The target is a bacterial polymerase beta nucleotidyltransferase domain-containing protein: MGGIVDLDKQLLEKIVNLILSHKKPEKVVLFGSRAEGSSKKTSDIDIAVFAKDWTSRDFNIVKNCLEEEIATPLKFDVVNFYGLTKESLKTNILKKGRVIYEA

The starting binder is a nanobody: EVQLVESGGGVVQPGRSLRLSCAASGFFLLIFAMHWVRQAPGKGLEWIGNIDRGGTTDYNPSLKSLVTISRDDSTNTLYLQMNSLRAEDTAIYYCARLSYDGLSIEDILYWGKGTLVTVSS

In silico complex, binder last:
């Protein structure tokens, strides 16, 4: 029995609401160990944002907002999906990621 | 990848009950509104009901006394319980996921493959 992603509904919805309070993306995907069921309690929260009209400033604002507003010692890794060049990472997000917001 | 897979369909006699399942992968079922929709042979789509993000259910008034929608967050599975089945309930049954803020059938982004229910003596 694989590990269950240990993110509850309240945390997932707070993540989404904080992102939307800044700017509406096309889609937000949880990826990495927490999406694949291999996470530890200390694992980062890895988030891919699908938004062609976001700038580097938008991603920085969102990352800072998540880390300031969510009461967790965990770090957030917020990536620009459309800015990724590594094909293995893009494939992992698309195939193994779990969608948490989609317009 | 987002996938919805219905199961539990088959041939049942009138008056019997049946529970359909919809296994969801690639997203967290508990944070999206989900719908059940059916299509009888030669007919258009008929909305059965939904469960919203908060867990509140709403049903087609003509079916309200016969159906119940529920979900299990631990297995990422949506259910449709159908009671007192009739020949007119023969249809392909689909589960569907909306956009995050979607409210109605027009906001469906993903459909399941469907499961056939045949009510026949």
């Amino acid at each position: 029995m694989g590990g269950i992603v240990d993110l509850d509904k309240q945390l997932l919805e707070k993540i989404v609401n904080l992102i939307l309070s800044h700017k509406k993306p096309e889609k937000v995907v949880l990826f990495g160990s927490r999406a694949e069921g291999s996470s530890k309690k200390t694992s980062d929260i890895d988030i891919a944002v699908f938004a062609k009209d976001w700038t580097s400033r938008d991603f920085n604002i969102v990352k800072n907002c998540l880390e300031e507003e969510i009461a967790t010692p965990l770090k957030f890794d917020v990536v620009n999906f459309y800015g990724l060049t590594k094909e293995s990472l893009k494939t992992n997000i698309l195939k193994k990621g779990r969608v948490i917001y989609e317009a | 990848e987002v996938q919805l897979v219905e199961s539990g369909g088959g041939v049942v006699q009138p008056g019997r009950s049946l529970r359909l399942s919809c296994a969801a992968s690639g997203f967290f079922l508990l944070i999206f509104a989900m719908h059940w929709v059916r299509q009888a042979p030669g007919k258009g789509l008929e909305w059965i009901g939904n469960i919203d993000r908060g867990g509140t259910t709403d049903y087609n008034p003509s079916l309200k006394s016969l159906v119940t929608i529920s979900r299990d967050d631990s297995t990422n599975t949506l259910y449709l319980q159908m009671n007192s089945l009739r020949a007119e309930d023969t249809a392909i049954y689909y589960c569907a996921r909306l956009s995050y803020d979607g409210l109605s059938i027009e906001d469906i982004l993903y459909w399941g493959k469907g499961t056939l229910v045949t009510v026949s003596s």

The site combines a helical surface, including target Lys9, Leu12 and Val16, with a strand running from target Arg98 to Glu102. The binder makes backbone hydrogen bonds to this strand from two of its loops, CDR1 and CDR3, and lays mostly hydrophobic side chains against both strand and helix. Its framework contributes too, with the backbone of binder Glu1 bonding to target Leu94 and Lys95.

Residues are numbered sequentially along each chain, rather than by an antibody scheme. Every structure and binding effect here is computed, and none is measured. Each trial modifies the best design so far, initially the starting binder, and is compared with it.

Trial 1 makes Y100L/L109K in CDR3, and the predicted grip on the target is far looser than before. Binder Tyr100 originally rests against target Val16 and Tyr101 while its backbone bonds to that of target Glu102, a residue that binder Leu109 also touches. The pair trades a broad ring for a smaller branched side chain and a hydrophobic contact for a flexible, charged one. The variant cannot be placed reliably on the target, so its contacts are unknown, and either substitution could be responsible.

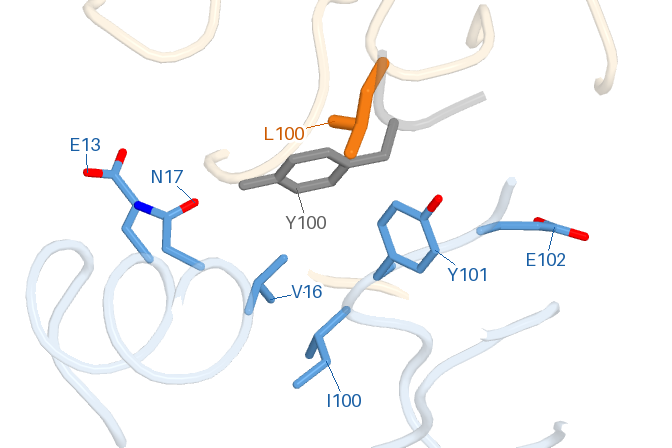
Y100L is shown near target Val16, Tyr101 and Glu102, with the old side chain gray, the new one orange and target residues blue. The close-ups each come from a single predicted structure, whose polar contacts are dashed; the description keeps to bonds found in a majority of the models.

Trial 2 makes F28D/F32L in CDR1, and modelled engagement of the target wanes sharply. Binder Phe28 sits among target Val5, Leu12, Leu30, Arg98 and Ile100, while binder Phe32 covers target Val99, Ile100 and Tyr101. No dependable complex emerges. Burying aspartate in a mostly hydrophobic pocket is probably costly even with an arginine nearby, though that effect cannot be separated from the loss of the ring at position 32.

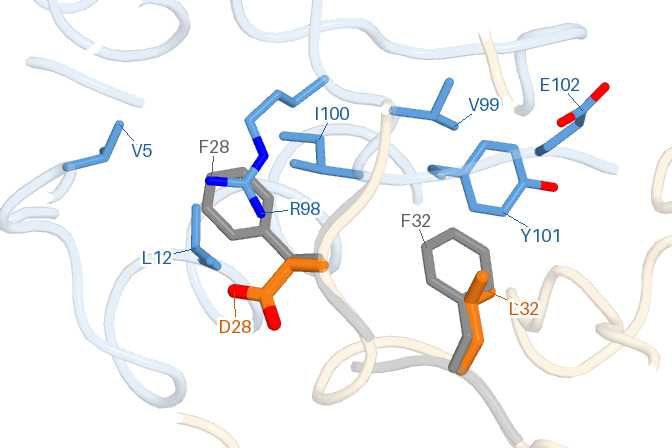
F28D/F32L is overlaid on the earlier pose beside target Leu12, Arg98, Ile100 and Tyr101.

If the binder takes on F27Y, as in trial 3, its engagement is expected to be severely impaired. In CDR1, Phe27 leans on target Val99 and makes a hydrogen bond from its backbone to target Arg98. Tyrosine adds only a hydroxyl, yet the binder's placement becomes uncertain. The old contacts do not explain this; perhaps the ring tip has no room for a polar group.

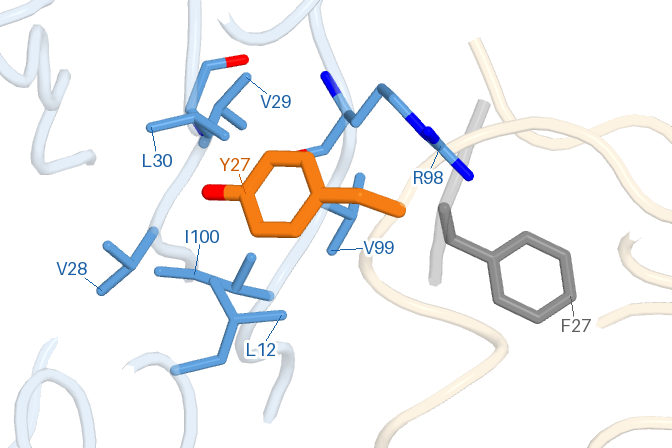
F27Y is overlaid on the earlier pose near target Arg98 and Val99.

Trial 4 combines CDR1 and CDR2 substitutions in F32I/R53W, and the computed grip is much looser. Isoleucine lacks the flat face that binder Phe32 presents to the target strand. Tryptophan puts a bulky neutral ring at binder position 53, whose backbone had bonded to target Lys9. With both changed and no trustworthy arrangement to inspect, neither can be singled out.

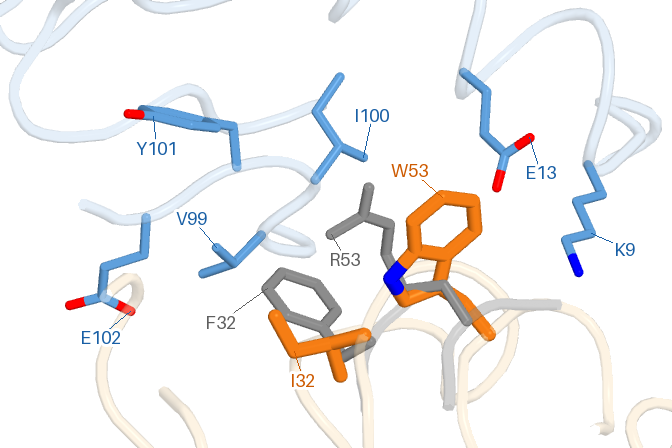
F32I/R53W is overlaid on the earlier pose with target Lys9, Val99, Ile100 and Tyr101.

Trial 5 tests Y100L alone, and predicted engagement falls steeply. The binder again has no well-defined position, so this substitution is damaging even without L109K. Leucine could in principle keep the backbone bond to target Glu102, which suggests that what matters is the tyrosine side chain lying against target Val16 and Tyr101.

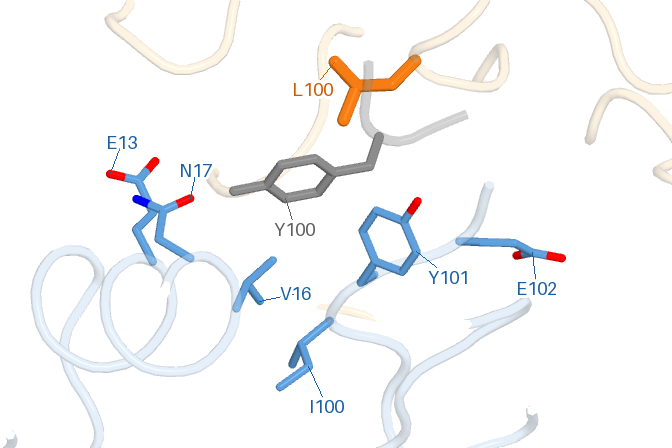
Y100L is set on the earlier pose beside target Val16, Tyr101 and Glu102.

With F27D/F32M in trial 6, engagement is expected to be greatly impaired. Both original CDR1 rings touch target Val99. Replacing one with a small charged group and the other with a flexible chain plausibly strips hydrophobic cover from the strand, although the modelled complex is too uncertain to confirm this or divide the blame.

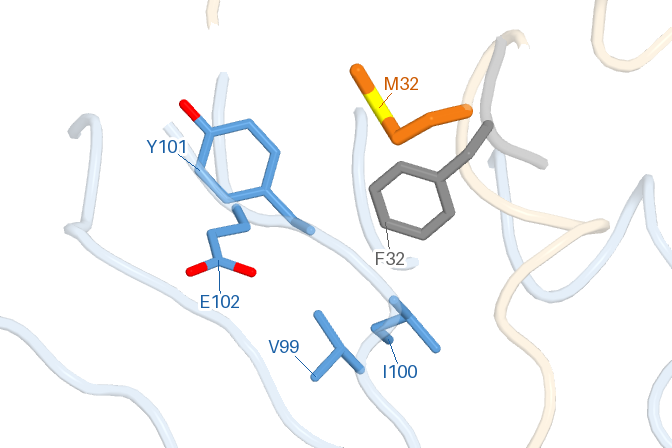
F32M is set on the earlier pose beside target Val99, Ile100 and Tyr101.

In trial 7, the F27L variant's predicted grip is far looser than before. Leucine preserves the nonpolar character of the side chain next to target Val99, but yields no reliable binding geometry. Hydrophobicity alone therefore seems insufficient at binder position 27.

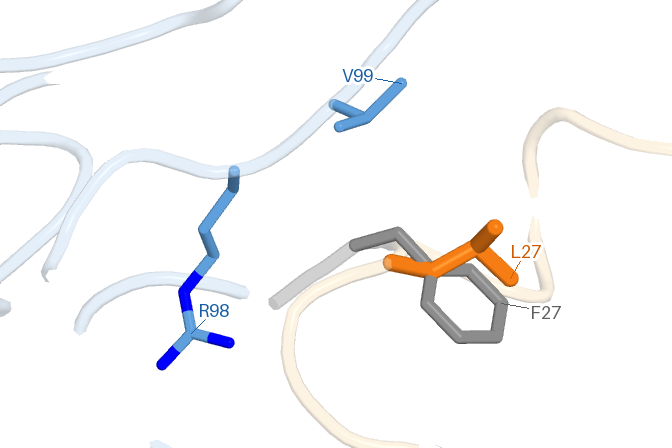
F27L is shown with target Arg98 and Val99.

Trial 8 makes F27W, and computed engagement drops markedly. Tryptophan offers target Val99 a larger aromatic surface, but its contacts cannot be established. Since tyrosine, leucine and tryptophan all fare badly, the likeliest reading is that this position depends on the particular size and shape of phenylalanine.

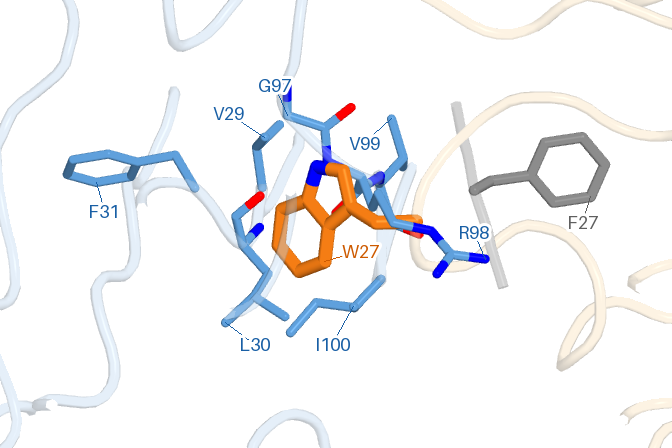
F27W is superimposed on the earlier pose near target Gly97, Arg98 and Val99.

If the binder takes on R97Y, as in trial 9, its engagement is predicted to suffer badly. Arg97, at the base of CDR3, forms a salt bridge with target Glu102. Tyrosine can donate a hydrogen bond but has no positive charge, and losing that pairing may be why the variant finds no convincing placement. The starting binder remains the best design so far.

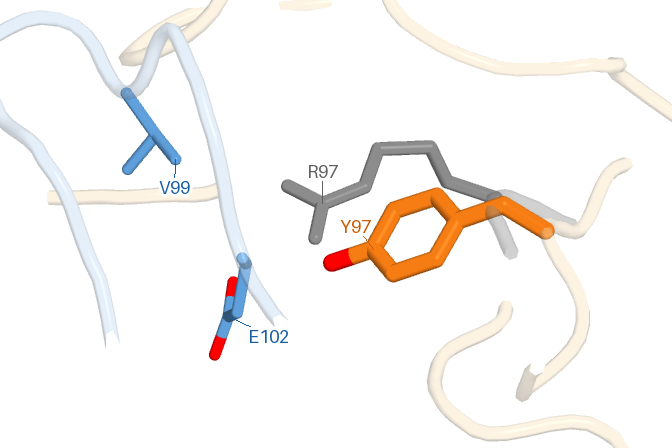
R97Y is superimposed on the earlier pose near target Val99 and Glu102.

Trial 10 makes F28Y/L30F in CDR1, and the predicted grip is tighter than before. Binder Tyr28 occupies the same pocket as the phenylalanine it replaces, and binder Phe30 lies against target Lys9 as the leucine did. Elsewhere, salt bridges appear between binder Asp73 and target Lys9 and between binder Asp101 and target Lys24, while binder Tyr100 reaches target Leu20. The backbone bonds from binder Phe27 to target Arg98 and from binder Arg53 to target Lys9 disappear.

Such scattered changes suggest that the binder settles a little differently across the whole site. Neither substitution can take the credit alone, and both are carried forward in the best design so far.

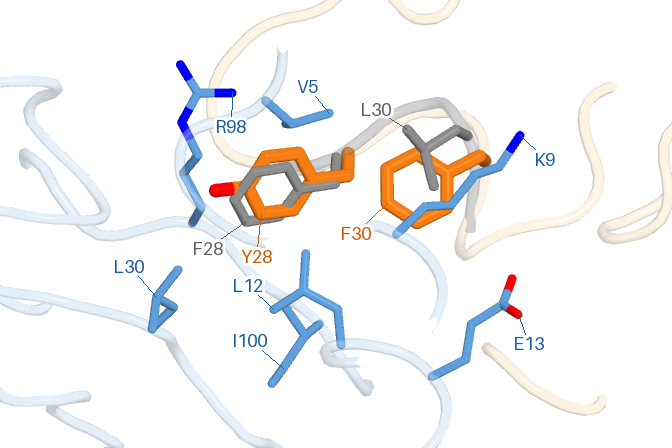
F28Y/L30F is shown among target Lys9, Leu12, Leu30, Arg98 and Ile100.

Trial 11 repeats R97Y on this new background, and modelled engagement again wanes sharply. Binder Arg97 still pairs with target Glu102 before the substitution, and no clear complex is found after it. The added salt bridges to the target's lysines apparently cannot stand in for this one.

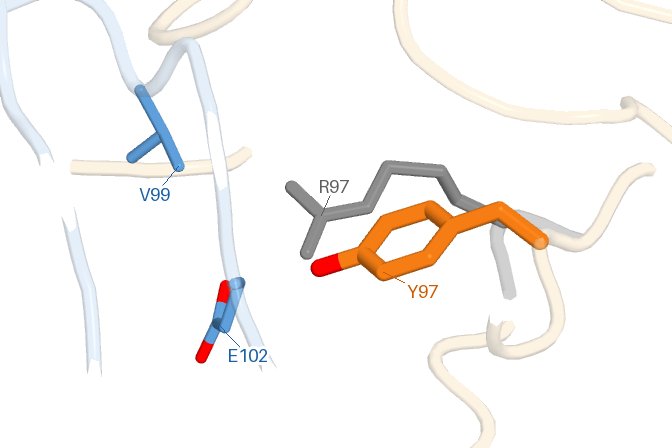
R97Y is overlaid on the earlier pose with target Val99 and Glu102.

With Y100V in trial 12, engagement is expected to be heavily impaired. Binder Tyr100 now spans target Val16, Leu20 and Tyr101, linking helix and strand. Valine is hydrophobic but probably too short to cover that span, an inference from the old contacts because the new ones are unresolved.

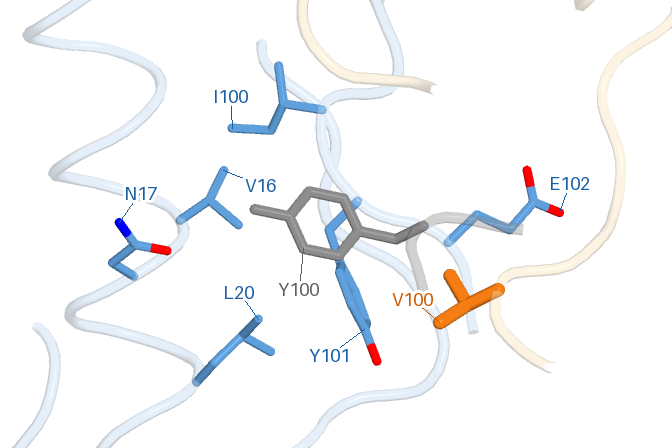
Y100V is overlaid on the earlier pose with target Val16, Leu20 and Tyr101.

In trial 13, the Y100R variant's computed grip is much looser. Arginine has the length that valine lacks, yet it too leaves the binder without a settled position. A narrow chain ending in a charge is presumably a poor replacement for a ring against target Val16 and Leu20.

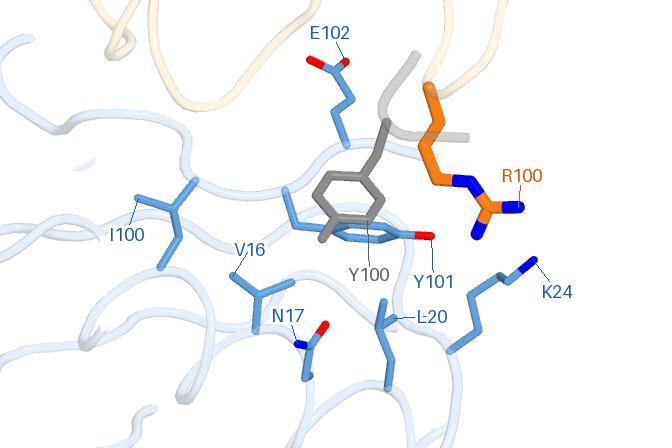
Y100R is shown near target Val16, Leu20, Lys24 and Tyr101.

Trial 14 makes G26D at the start of CDR1, and predicted engagement declines steeply. Binder Gly26 is hydrogen-bonded to target Val99, backbone to backbone. Glycine allows close approach and backbone angles that other residues find difficult, so aspartate may crowd or distort this pairing. The variant gives no dependable structure to distinguish these possibilities.

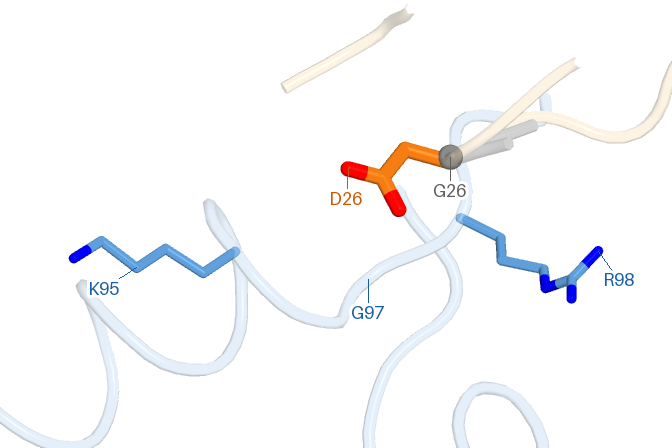
G26D is shown near target Lys95, Gly97 and Arg98.

If the best design so far takes on Y100L, as in trial 15, its engagement is expected to be greatly weakened. As on the starting background, the binder cannot be docked with confidence. Leucine, valine and arginine together suggest that the patch formed by target Val16, Leu20 and Tyr101 favors a broad aromatic side chain.

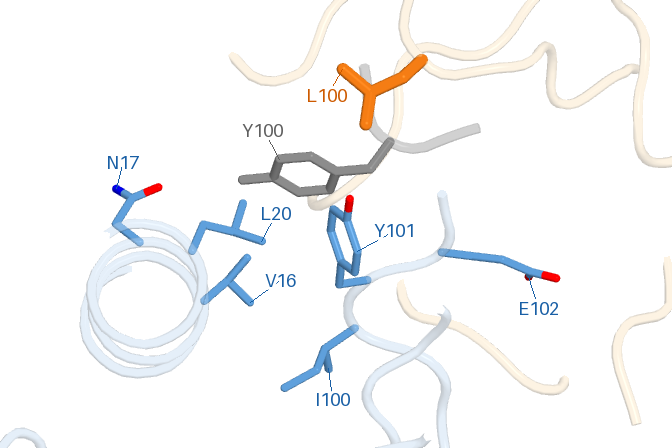
Y100L is set on the earlier pose beside target Val16, Leu20 and Tyr101.

Trial 16 makes I31L in CDR1, and the modelled grip is tighter than before. Binder Ile31 touches target Ile100; leucine keeps that contact and also reaches target Glu13 on the helix, as does the neighboring binder Phe30. Leucine and isoleucine are the same size but branch at different carbons, so the gain plausibly comes from a better fit between helix and strand. I31L is carried forward with F28Y/L30F.

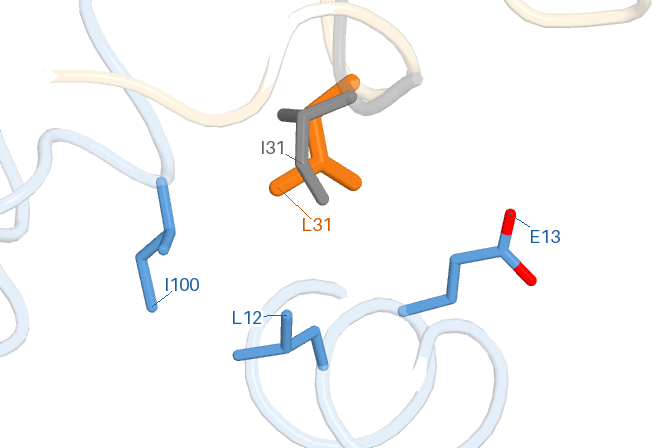
I31L is shown with target Leu12, Glu13 and Ile100.

Trial 17 makes Y28T, and computed engagement falls away sharply. Binder Tyr28 nestles among target Leu12, Leu30, Arg98 and Ile100. The variant's position is uncertain, but a small, polar threonine would probably leave much of this pocket empty. Tyrosine is retained.

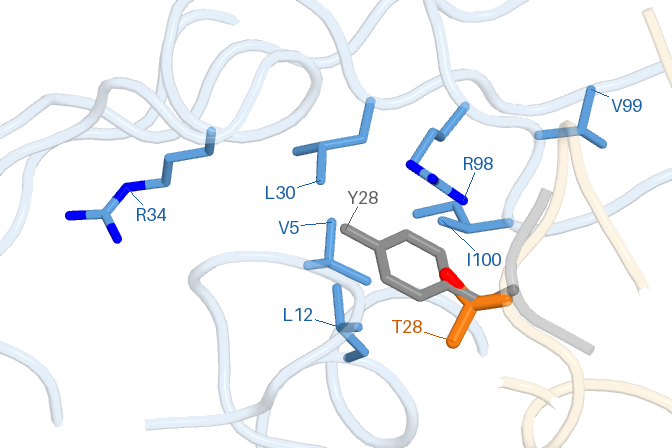
Y28T is shown among target Leu12, Leu30, Arg98 and Ile100.

If the binder takes on L98T, as in trial 18, its engagement is predicted to be greatly enhanced. Neither leucine nor threonine at this CDR3 position makes a persistent contact with the target. The only contact gained brings binder Arg71 close to target Lys9, a meeting of positive charges that should not help, so the contacts do not explain the result. An indirect effect on the shape of CDR3 is conceivable, since the residue lies between binder Arg97 and Tyr100. L98T is kept.

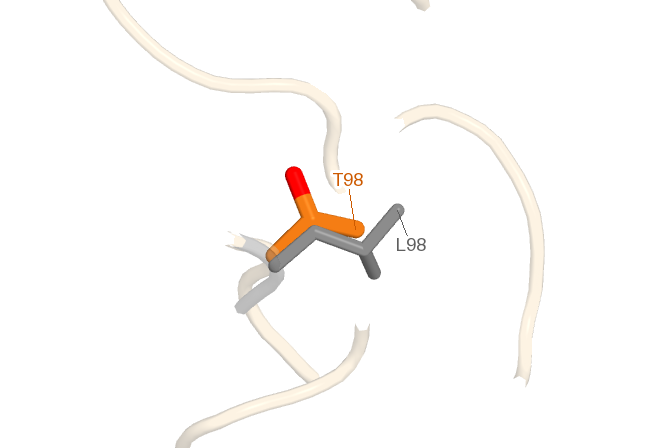
L98T is shown with no target residue close enough to be drawn.

The best design overall carries F28Y/L30F/I31L/L98T and is predicted to bind far better than the start, with a confidently modelled interface: EVQLVESGGGVVQPGRSLRLSCAASGFYLFLFAMHWVRQAPGKGLEWIGNIDRGGTTDYNPSLKSLVTISRDDSTNTLYLQMNSLRAEDTAIYYCARTSYDGLSIEDILYWGKGTLVTVSS

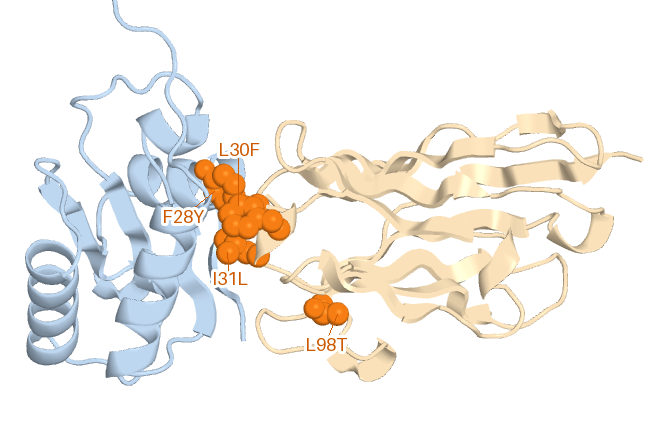
The final complex has the target in pale blue and the binder in pale orange, with side chains that differ from the start as orange spheres.

The predictions favor a binder that pairs its backbone with the target strand and covers the adjoining hydrophobic surface with rings. In CDR1, that means glycine at 26 and phenylalanine at 27 against target Val99, and an aromatic residue at 28 in the pocket around target Leu12 and Ile100. The preferred combination has Tyr28, whose backbone also bonds to target Val99 in the final model, with Phe30 along target Lys9, Leu12 and Glu13. Leucine is favored at 31, although its final contact is with target Ile100 alone. Binder Phe32 covers the strand and seems worth keeping, but is never changed on its own.

In CDR3, the predictions favor a positively charged Arg97 facing target Glu102, which binder Leu109 and Tyr110 also contact, and Tyr100 across target Val16, Leu20 and Tyr101. Threonine is preferred to leucine at binder position 98, for reasons that remain unclear. Binder Asp73 and Asp101 complement target Lys9 and Lys24, though their contributions are untested. The changes to avoid are small or charged replacements for the rings at 28 and 100, loss of the arginine at 97, aspartate at 26, and even conservative substitutions at 27.